Reading a Nanobody Interface on a CBM20 Domain, One Variant at a Time

A phenylalanine held out on a loop, between two glycines, is the landmark of this site. Greasy and aromatic, it offers a binder something to surround, while acidic residues and exposed backbone nearby offer charge and hydrogen bonds. The target is a CBM20 domain-containing protein from Verrucomicrobiota; domains of this family are best known for binding starch. The binder is a nanobody, and both chains are numbered sequentially. All structures and outcomes here are computed, not measured.

Target sequence: MKKTTTKITKAASSSSRPAAARPARKAPAKKPAARTTSTKINATIDVGFGNTLYIRGEGPGLSWDRGLAMDCTADDQWTITISDAATPIVFKFLLNDTTWCAGNDYTVEPGGSTTVTPIF
Starting nanobody: QVQLQESGGGLVQAGGSLRLSCAASGSTFSITQMGWYRQAPGKEREFVAGIISRSKTYYADSVKGRFTISRDNDTVYLQMNSLKPEDTAVYYCAAIVIDYSLGNRRYDYWGQGTQVTVSS

Structure prediction before any mutation:
């Protein structure tokens, strides 16, 4: 896998996601990947004992209907690596795959890396 | 499959001390959270203490200042000082594991429990 560092670039409108609604956003037209890519998404947040941070979105292995548990590498550090993205990844975080974080969806370019602090 | 084995329970007089141990085995992935819960007769299971990763500890208000959780690799300990009759319960070890081979699913594991009885 090849790695490229890219800052998160998107702030979607704050009211684009009603509570419990499914997103309508579609990814841009896909371009062929030149090489395999590794995209890293990190969150800095202490969610307390017994809680797990999840990610949902648009990208390889991601879905808006079921979250993936993120890897807890420290008491306030959560990470997941997404392989083979060819278009920007759109994502948002949940506590225990039930409670959405506040604000707009996040984005990260294929091969990039982003670190955010979600608010619940 | 993760297996948790508690030890160190027993009968102790009020004001006394006990140290519980819980050894985890069989985990393919790092155990990110380990902790202790307890259940007294006729009551629901309640949180006692937890530790995330290497160092961040959490305590129920009823045990703060009297109990200390610590962790060495995949073994977690609960030092219980100044024990009260109200601490009488079955103490359960718990562990949270993320299974990355199954699409980042969270699994919770529990021990069989060890009895702590605090007499007046």
């Amino acid at each position: 896998m090849k790695k490229t560092t890219t800052k998160i670039t998107k702030a979607a409108s704050s009211s684009s996601r009603p509570a419990a609604a499914r997103p309508a956003r579609k990814a841009p037209a896909k371009k062929p990947a030149a090489r395999t890519t590794s995209t890293k998404i990190n969150a800095t947040i202490d969610v307390g004992f017994g809680n797990t941070l999840y990610i949902r979105g648009e990208g390889p292995g991601l879905s808006w209907d079921r979250g993936l548990a993120m890897d807890c590498t420290a008491d306030d550090q959560w990470t997941i690596t997404i392989s083979d993205a060819a278009t920007p990844i759109v994502f948002k975080f949940l506590l225990n795959d039930t409670t959405w974080c506040a604000g707009n969806d996040y984005t990260v370019e294929p091969g990039g890396s982003t670190t955010v602090t979600p608010i619940f | 499959q993760v297996q948790l084995q508690e030890s160190g329970g027993g009968l102790v007089q009020a004001g006394g001390s006990l140290r519980l141990s819980c050894a985890a085995s069989g985990s393919t992935f790092s155990i990110t959270q380990m902790g202790w819960y307890r259940q007294a007769p006729g009551k629901e299971r309640e949180f006692v203490a937890g530790i995330i990763s290497r160092s961040k500890t959490y305590y129920a208000d009823s045990v703060k200042g009297r109990f200390t959780i610590s962790r060495d690799n995949d073994t977690v300990y609960l030092q219980m000082n100044s024990l009260k009759p109200e601490d009488t319960a079955v103490y359960y070890c718990a562990a949270i594991v993320i299974d990355y081979s199954l699409g980042n699913r969270r699994y919770d594991y529990w021990g069989q429990g060890t009895q702590v009885t605090v007499s007046s």

The landmark is target F49. In the starting model, binder Q33, Y37, F47, I52 and Y58 all press against it. The third binding loop, CDR3, reaches target L68, A69 and D71, and its R106 bonds to the loop after F49. Each variant below is compared with the parent, the best design so far, and replaces it only if predicted to be better.

What happens with I to F at position 51 in CDR2 and N to L at position 104 in CDR3? The pair is computed to be strongly unfavorable, and the parent stays. I51 only grazes target F49, but N104 lies against L68 and A69, and its side chain bonds to the backbone of A69. The model finds no dependable placement for the variant. Leucine cannot make that side-chain hydrogen bond, which may be part of the cause.

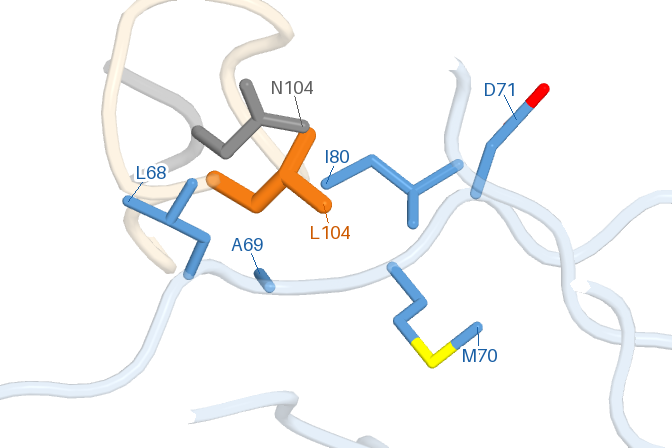
N to L at position 104, with the old side chain gray, the new one orange and target residues including L68 and A69 blue, laid onto the earlier design's pose. Throughout, dashed lines are the polar contacts of just the one model drawn; the text goes by what most predictions agree on, which may be fewer bonds.

Does the interface tolerate Y to F at position 58 in CDR2 with R to L at position 106 in CDR3? Predicted affinity falls a long way, so the parent is kept. Y58 bonds to target D46 and covers G48 and F49; R106 bonds through its side chain to T52 and the backbone of G50. Both replacements lack the polar groups for these bonds, a likely reason that the modelled pose is lost, though the two effects cannot be separated.

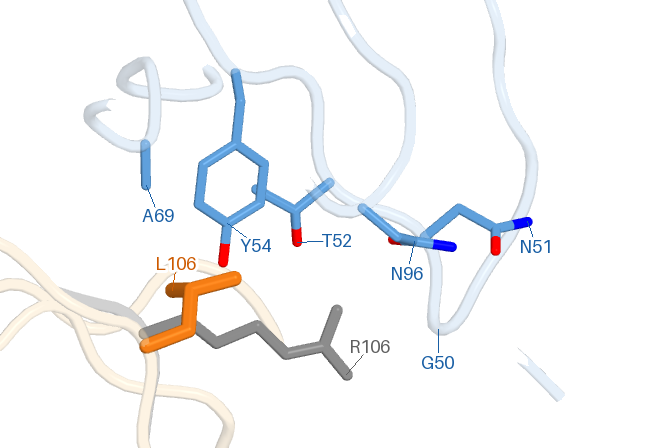
R to L at position 106, near target G50, N51 and T52.

What do T to V at position 32 and G to V at position 35, both in CDR1, do? They are predicted to destabilize the complex severely, and the parent is unchanged. T32 lightly touches target D71 and G35 lightly touches F49, so lost contacts explain little. Valine's extra bulk at position 35 may disturb the loop, but that is only an inference.

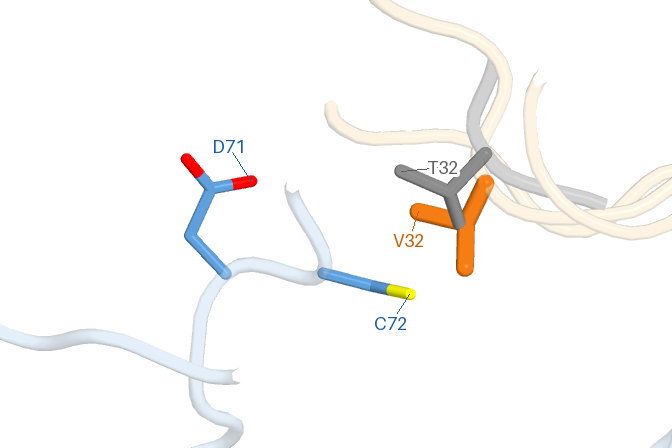
T to V at position 32, near target D71 and C72, laid onto the earlier design's pose.

Can CDR2 take G to W at position 50 together with Y to I at position 58? The modelled interface deteriorates greatly, leaving the parent in place. Binder G50 sits beside target F49 with little contact, while Y58 holds D46 and covers G48 and F49. Isoleucine has no hydroxyl for D46, and tryptophan is far larger than glycine; either could contribute to the loss of a trustworthy pose.

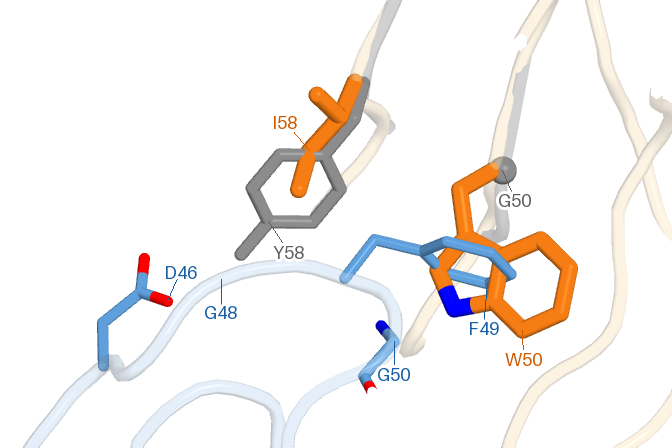
Y to I at position 58 and G to W at position 50, near target D46, G48, F49 and G50, laid onto the earlier design's pose.

How does Y to F at position 58 fare beside I to L at position 98 in CDR3? This is computed to be unfavorable by a wide margin, and the parent stands. Phenylalanine keeps the ring that could cover target F49 but loses the hydroxyl that reaches D46, perhaps a costly loss. I98 rests on A69, and leucine is a similarly greasy replacement of different shape. The model settles on no binding arrangement, so neither mutation can be blamed alone.

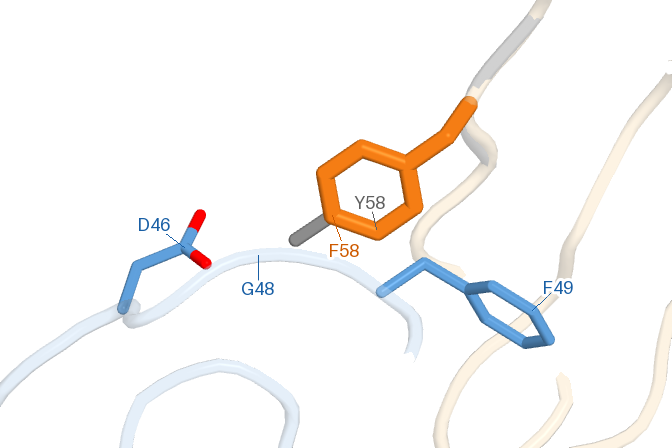
Y to F at position 58, near target D46, G48 and F49, laid onto the earlier design's pose.

What if S becomes G at position 53 and Y becomes L at position 58, both in CDR2? Predicted affinity drops steeply; the parent remains. S53 makes only slight contact with target T73 and A74, whereas Y58 has its bond to D46 and its broad contact with G48 and F49. Leucine is greasy but neither aromatic nor able to hydrogen bond, so its arrival is the more plausible problem, though not an isolated one.

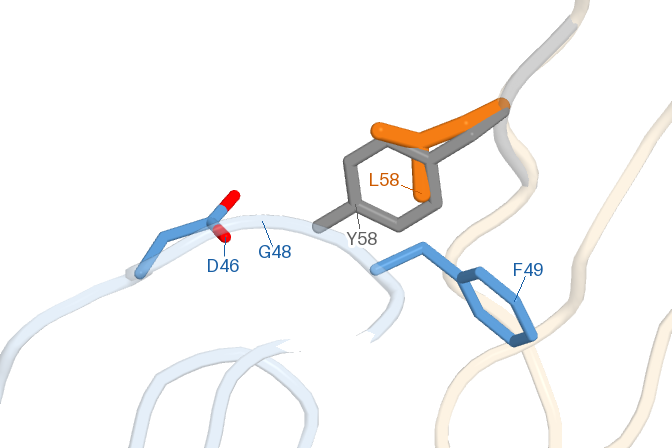
Y to L at position 58, near target D46, G48 and F49, laid onto the earlier design's pose.

Could a smaller polar residue serve at position 106, with R to N there and I to V at position 52 in CDR2? The complex is predicted to be heavily destabilized, and the parent carries on. I52 presses on target F49, and valine would still be greasy, only smaller. Asparagine can hydrogen bond, but it is shorter than arginine and uncharged, so it may not reach G50 and T52. No reliable pose remains to test that idea.

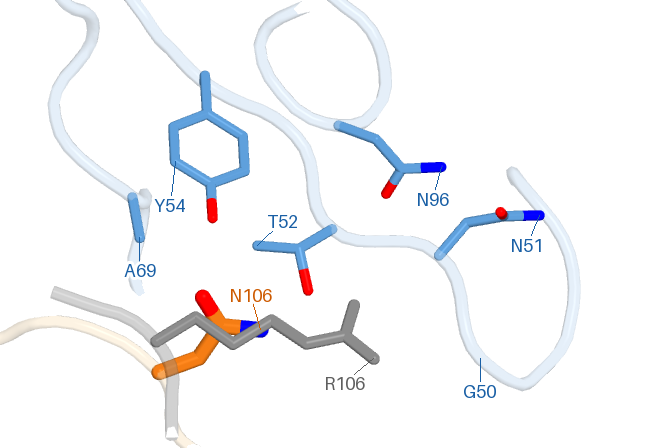
R to N at position 106, near target G50, N51 and T52, laid onto the earlier design's pose.

What follows from G to L at position 103 and R to I at position 106, both in CDR3? The modelled interface worsens dramatically, and the parent is retained. G103 lies close to target R66 and L68 without much contact. At 106, isoleucine cannot replace arginine's hydrogen bonds to T52 and the backbone of G50, a probable contribution to the failure, alongside any effect of the added bulk at 103.

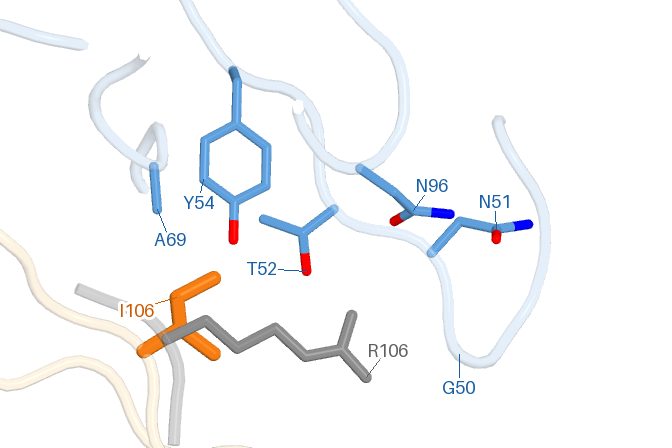
R to I at position 106, near target G50, N51 and T52, laid onto the earlier design's pose.

Do charges help in I to D at position 51 and G to R at position 103? They are computed to be highly unfavorable, so the parent keeps its place. Neither original residue makes more than slight contact: I51 is near target F49, G103 near R66 and L68. Arginine at 103 brings positive charge towards the positive R66, which may repel it. The variant's own contacts cannot be read with confidence.

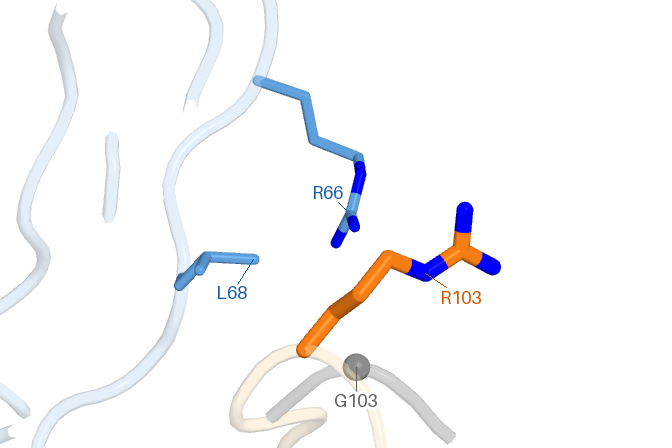
G to R at position 103, near target R66 and L68, laid onto the earlier design's pose.

What about S to R at position 30 in CDR1 and Y to R at position 100 in CDR3? The pair is predicted to stabilize the complex, a plain gain, and becomes the new parent. S30 had no lasting contact; R30 forms a salt bridge with target D71 and bonds to the backbone of C72. Y100 had a hydrogen bond to D71, which R100 replaces with a salt bridge. Opposite charges plausibly explain the gain, but the two shares are unknown. Elsewhere, I98 gains contact with M70 while N104 loses its packing against A69.

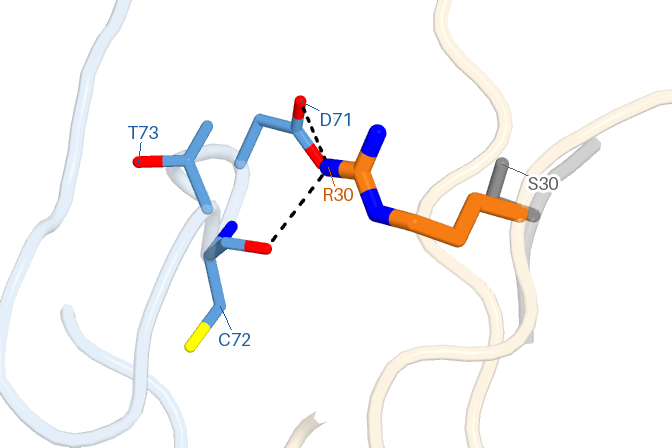
S to R at position 30, near target D71, C72 and T73.

Now S to G at position 53 meets Y to S at position 107 in CDR3: what changes? Predicted affinity rises plainly again, and this variant becomes the parent. Yet the mutated positions don't show why. S53 rested on target A74, while G53 only skims A74 and D75; position 107 has no steady contact before or after. The gains lie elsewhere: Y37 reaches I8, I52 reaches G48, and the backbone of R54 bonds to D75. Smaller residues may let the loops settle more closely, but this is tentative.

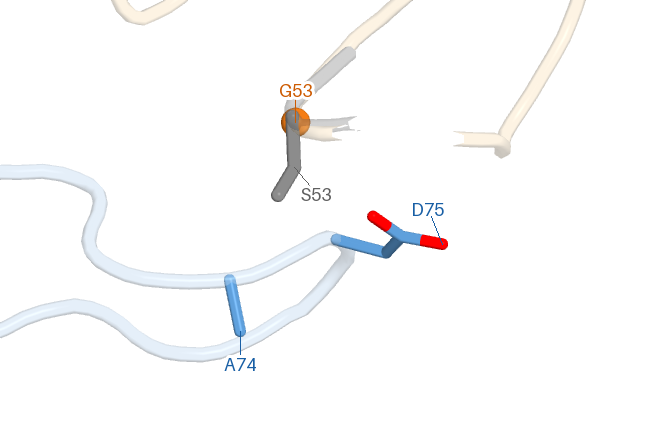
S to G at position 53, near target A74 and D75, with the old binder laid onto the new pose.

Can position 58 go without a side chain, with Y to G there and G to S at position 103? The change is computed to be profoundly unfavorable, and the parent holds. Glycine gives up both the hydrogen bond to target D46 and the cover over G48 and F49, a loss that probably matters. G103 merely brushes L68, so its contacts say little about serine's effect.

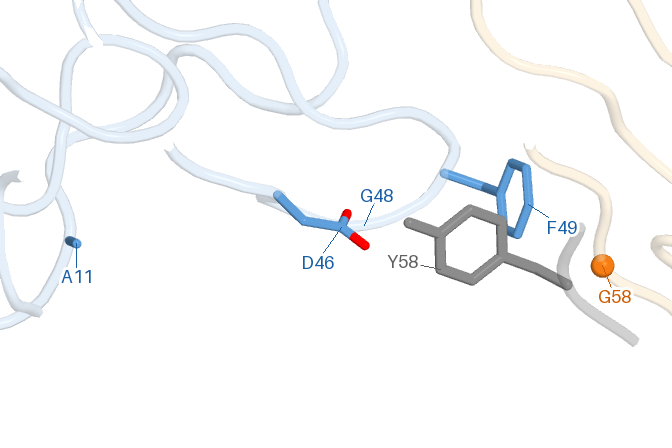
Y to G at position 58, near target A11, D46, G48 and F49.

How do G to V at position 50 and I to L at position 98 behave in this newer parent? The modelled interface deteriorates badly, and the parent is not replaced. Binder G50 still has only light contact with target F49, while I98 now covers A69, M70 and D71. Added bulk at 50 or a changed greasy shape at 98 could upset the fit; the model offers no firm pose to decide between them.

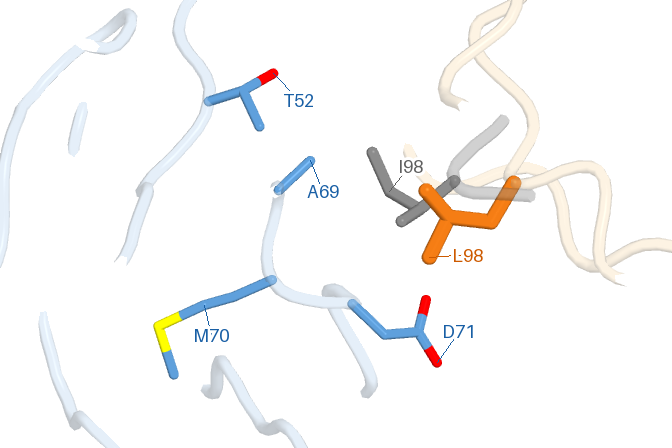
I to L at position 98, near target T52, A69, M70 and D71, laid onto the earlier design's pose.

Does keeping a positive charge suffice when R becomes K at position 100 and I becomes Y at position 98? Predicted affinity plunges, and the parent persists. Lysine could in principle still pair with target D71, so charge alone does not account for the result. Tyrosine is bulkier and more polar than the isoleucine resting on A69, M70 and D71, and may fit poorly there.

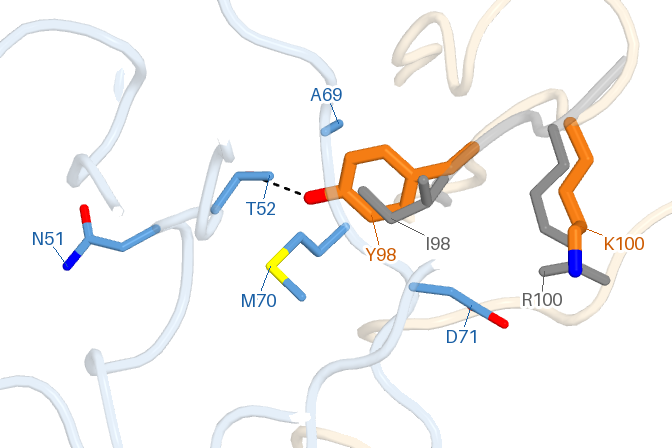
I to Y at position 98 and R to K at position 100, near target N51, T52, A69, M70 and D71.

Would CDR1 accept T to R at position 32 and G to E at position 35? The complex is predicted to be greatly destabilized, so the parent survives. T32 rests on target C72, and G35 sits lightly by F49. Both newcomers are larger and charged where small, uncharged residues stood, which may be hard to accommodate. No steady pose shows what they would touch.

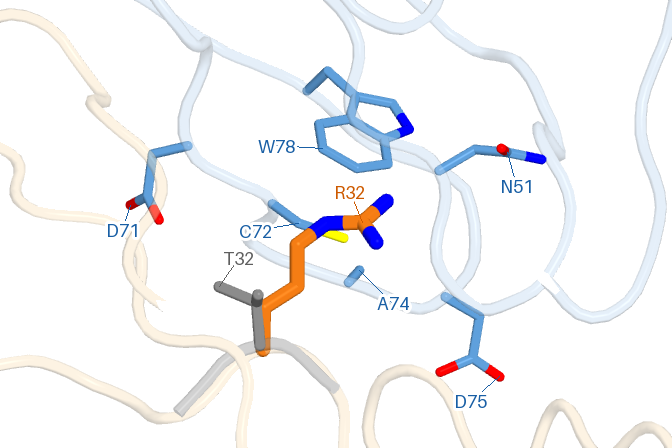
T to R at position 32, near target residues including D71, C72 and D75, laid onto the earlier design's pose.

And Q to Y at position 33 in CDR1, with R to L at position 106? This is computed to be very unfavorable, and the parent is again unchanged. Q33 covers target F49 and bonds through its side chain to the backbone of G50 and N51. R106 bonds to T52 and the backbone of I8 and G50. Leucine cannot supply those bonds, a likely weakness whatever tyrosine does at 33.

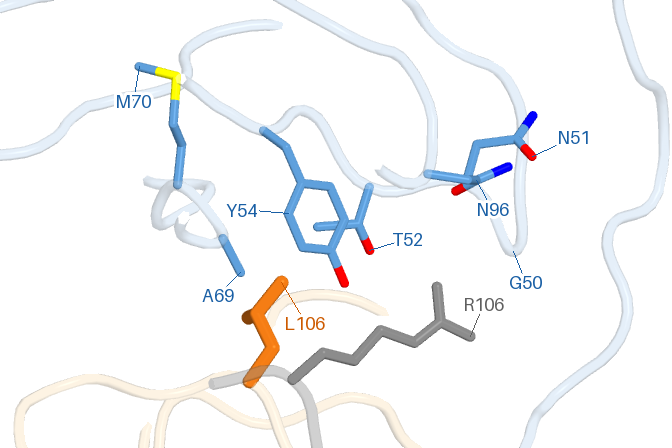
R to L at position 106, near target residues including G50, N51 and T52, laid onto the earlier design's pose.

The best design therefore carries four mutations: S to G at 53, Y to S at 107, and arginine at both 30 and 100. Its predicted affinity is far above the start's.

Final nanobody: QVQLQESGGGLVQAGGSLRLSCAASGSTFRITQMGWYRQAPGKEREFVAGIIGRSKTYYADSVKGRFTISRDNDTVYLQMNSLKPEDTAVYYCAAIVIDRSLGNRRSDYWGQGTQVTVSS

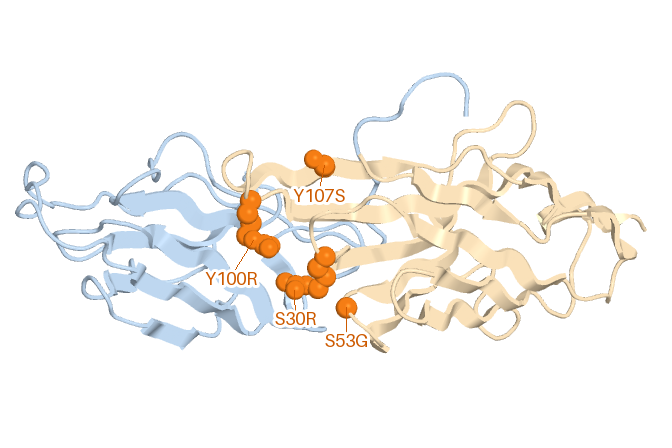
The whole final complex, with the target pale blue, the binder pale orange and the side chains that differ from the start as orange spheres.

What does this target want from a binder? The predictions favor a greasy and aromatic surround for target F49, built from Y37, F47, I52 and Y58, with Q33 adding hydrogen bonds to the neighboring backbone. At 58, tyrosine suits both F49 and D46; phenylalanine, isoleucine, leucine and glycine all fail there, though always with a partner mutation. At 106, a long side chain rich in hydrogen bonds is favored: leucine, isoleucine and asparagine fail, again never alone.

Target D71 favors positive charge, with arginine at 30 and 100. Lysine at 100 remains unresolved, because it was tried only beside tyrosine at 98. Keep isoleucine at 98 and asparagine at 104 as the safer choices, and be wary of adding bulk at the glycines at 35, 50 and 103. Small residues at 53 and 107 are favored as a pair. Whether any of these designs really binds is unknown until it is tested.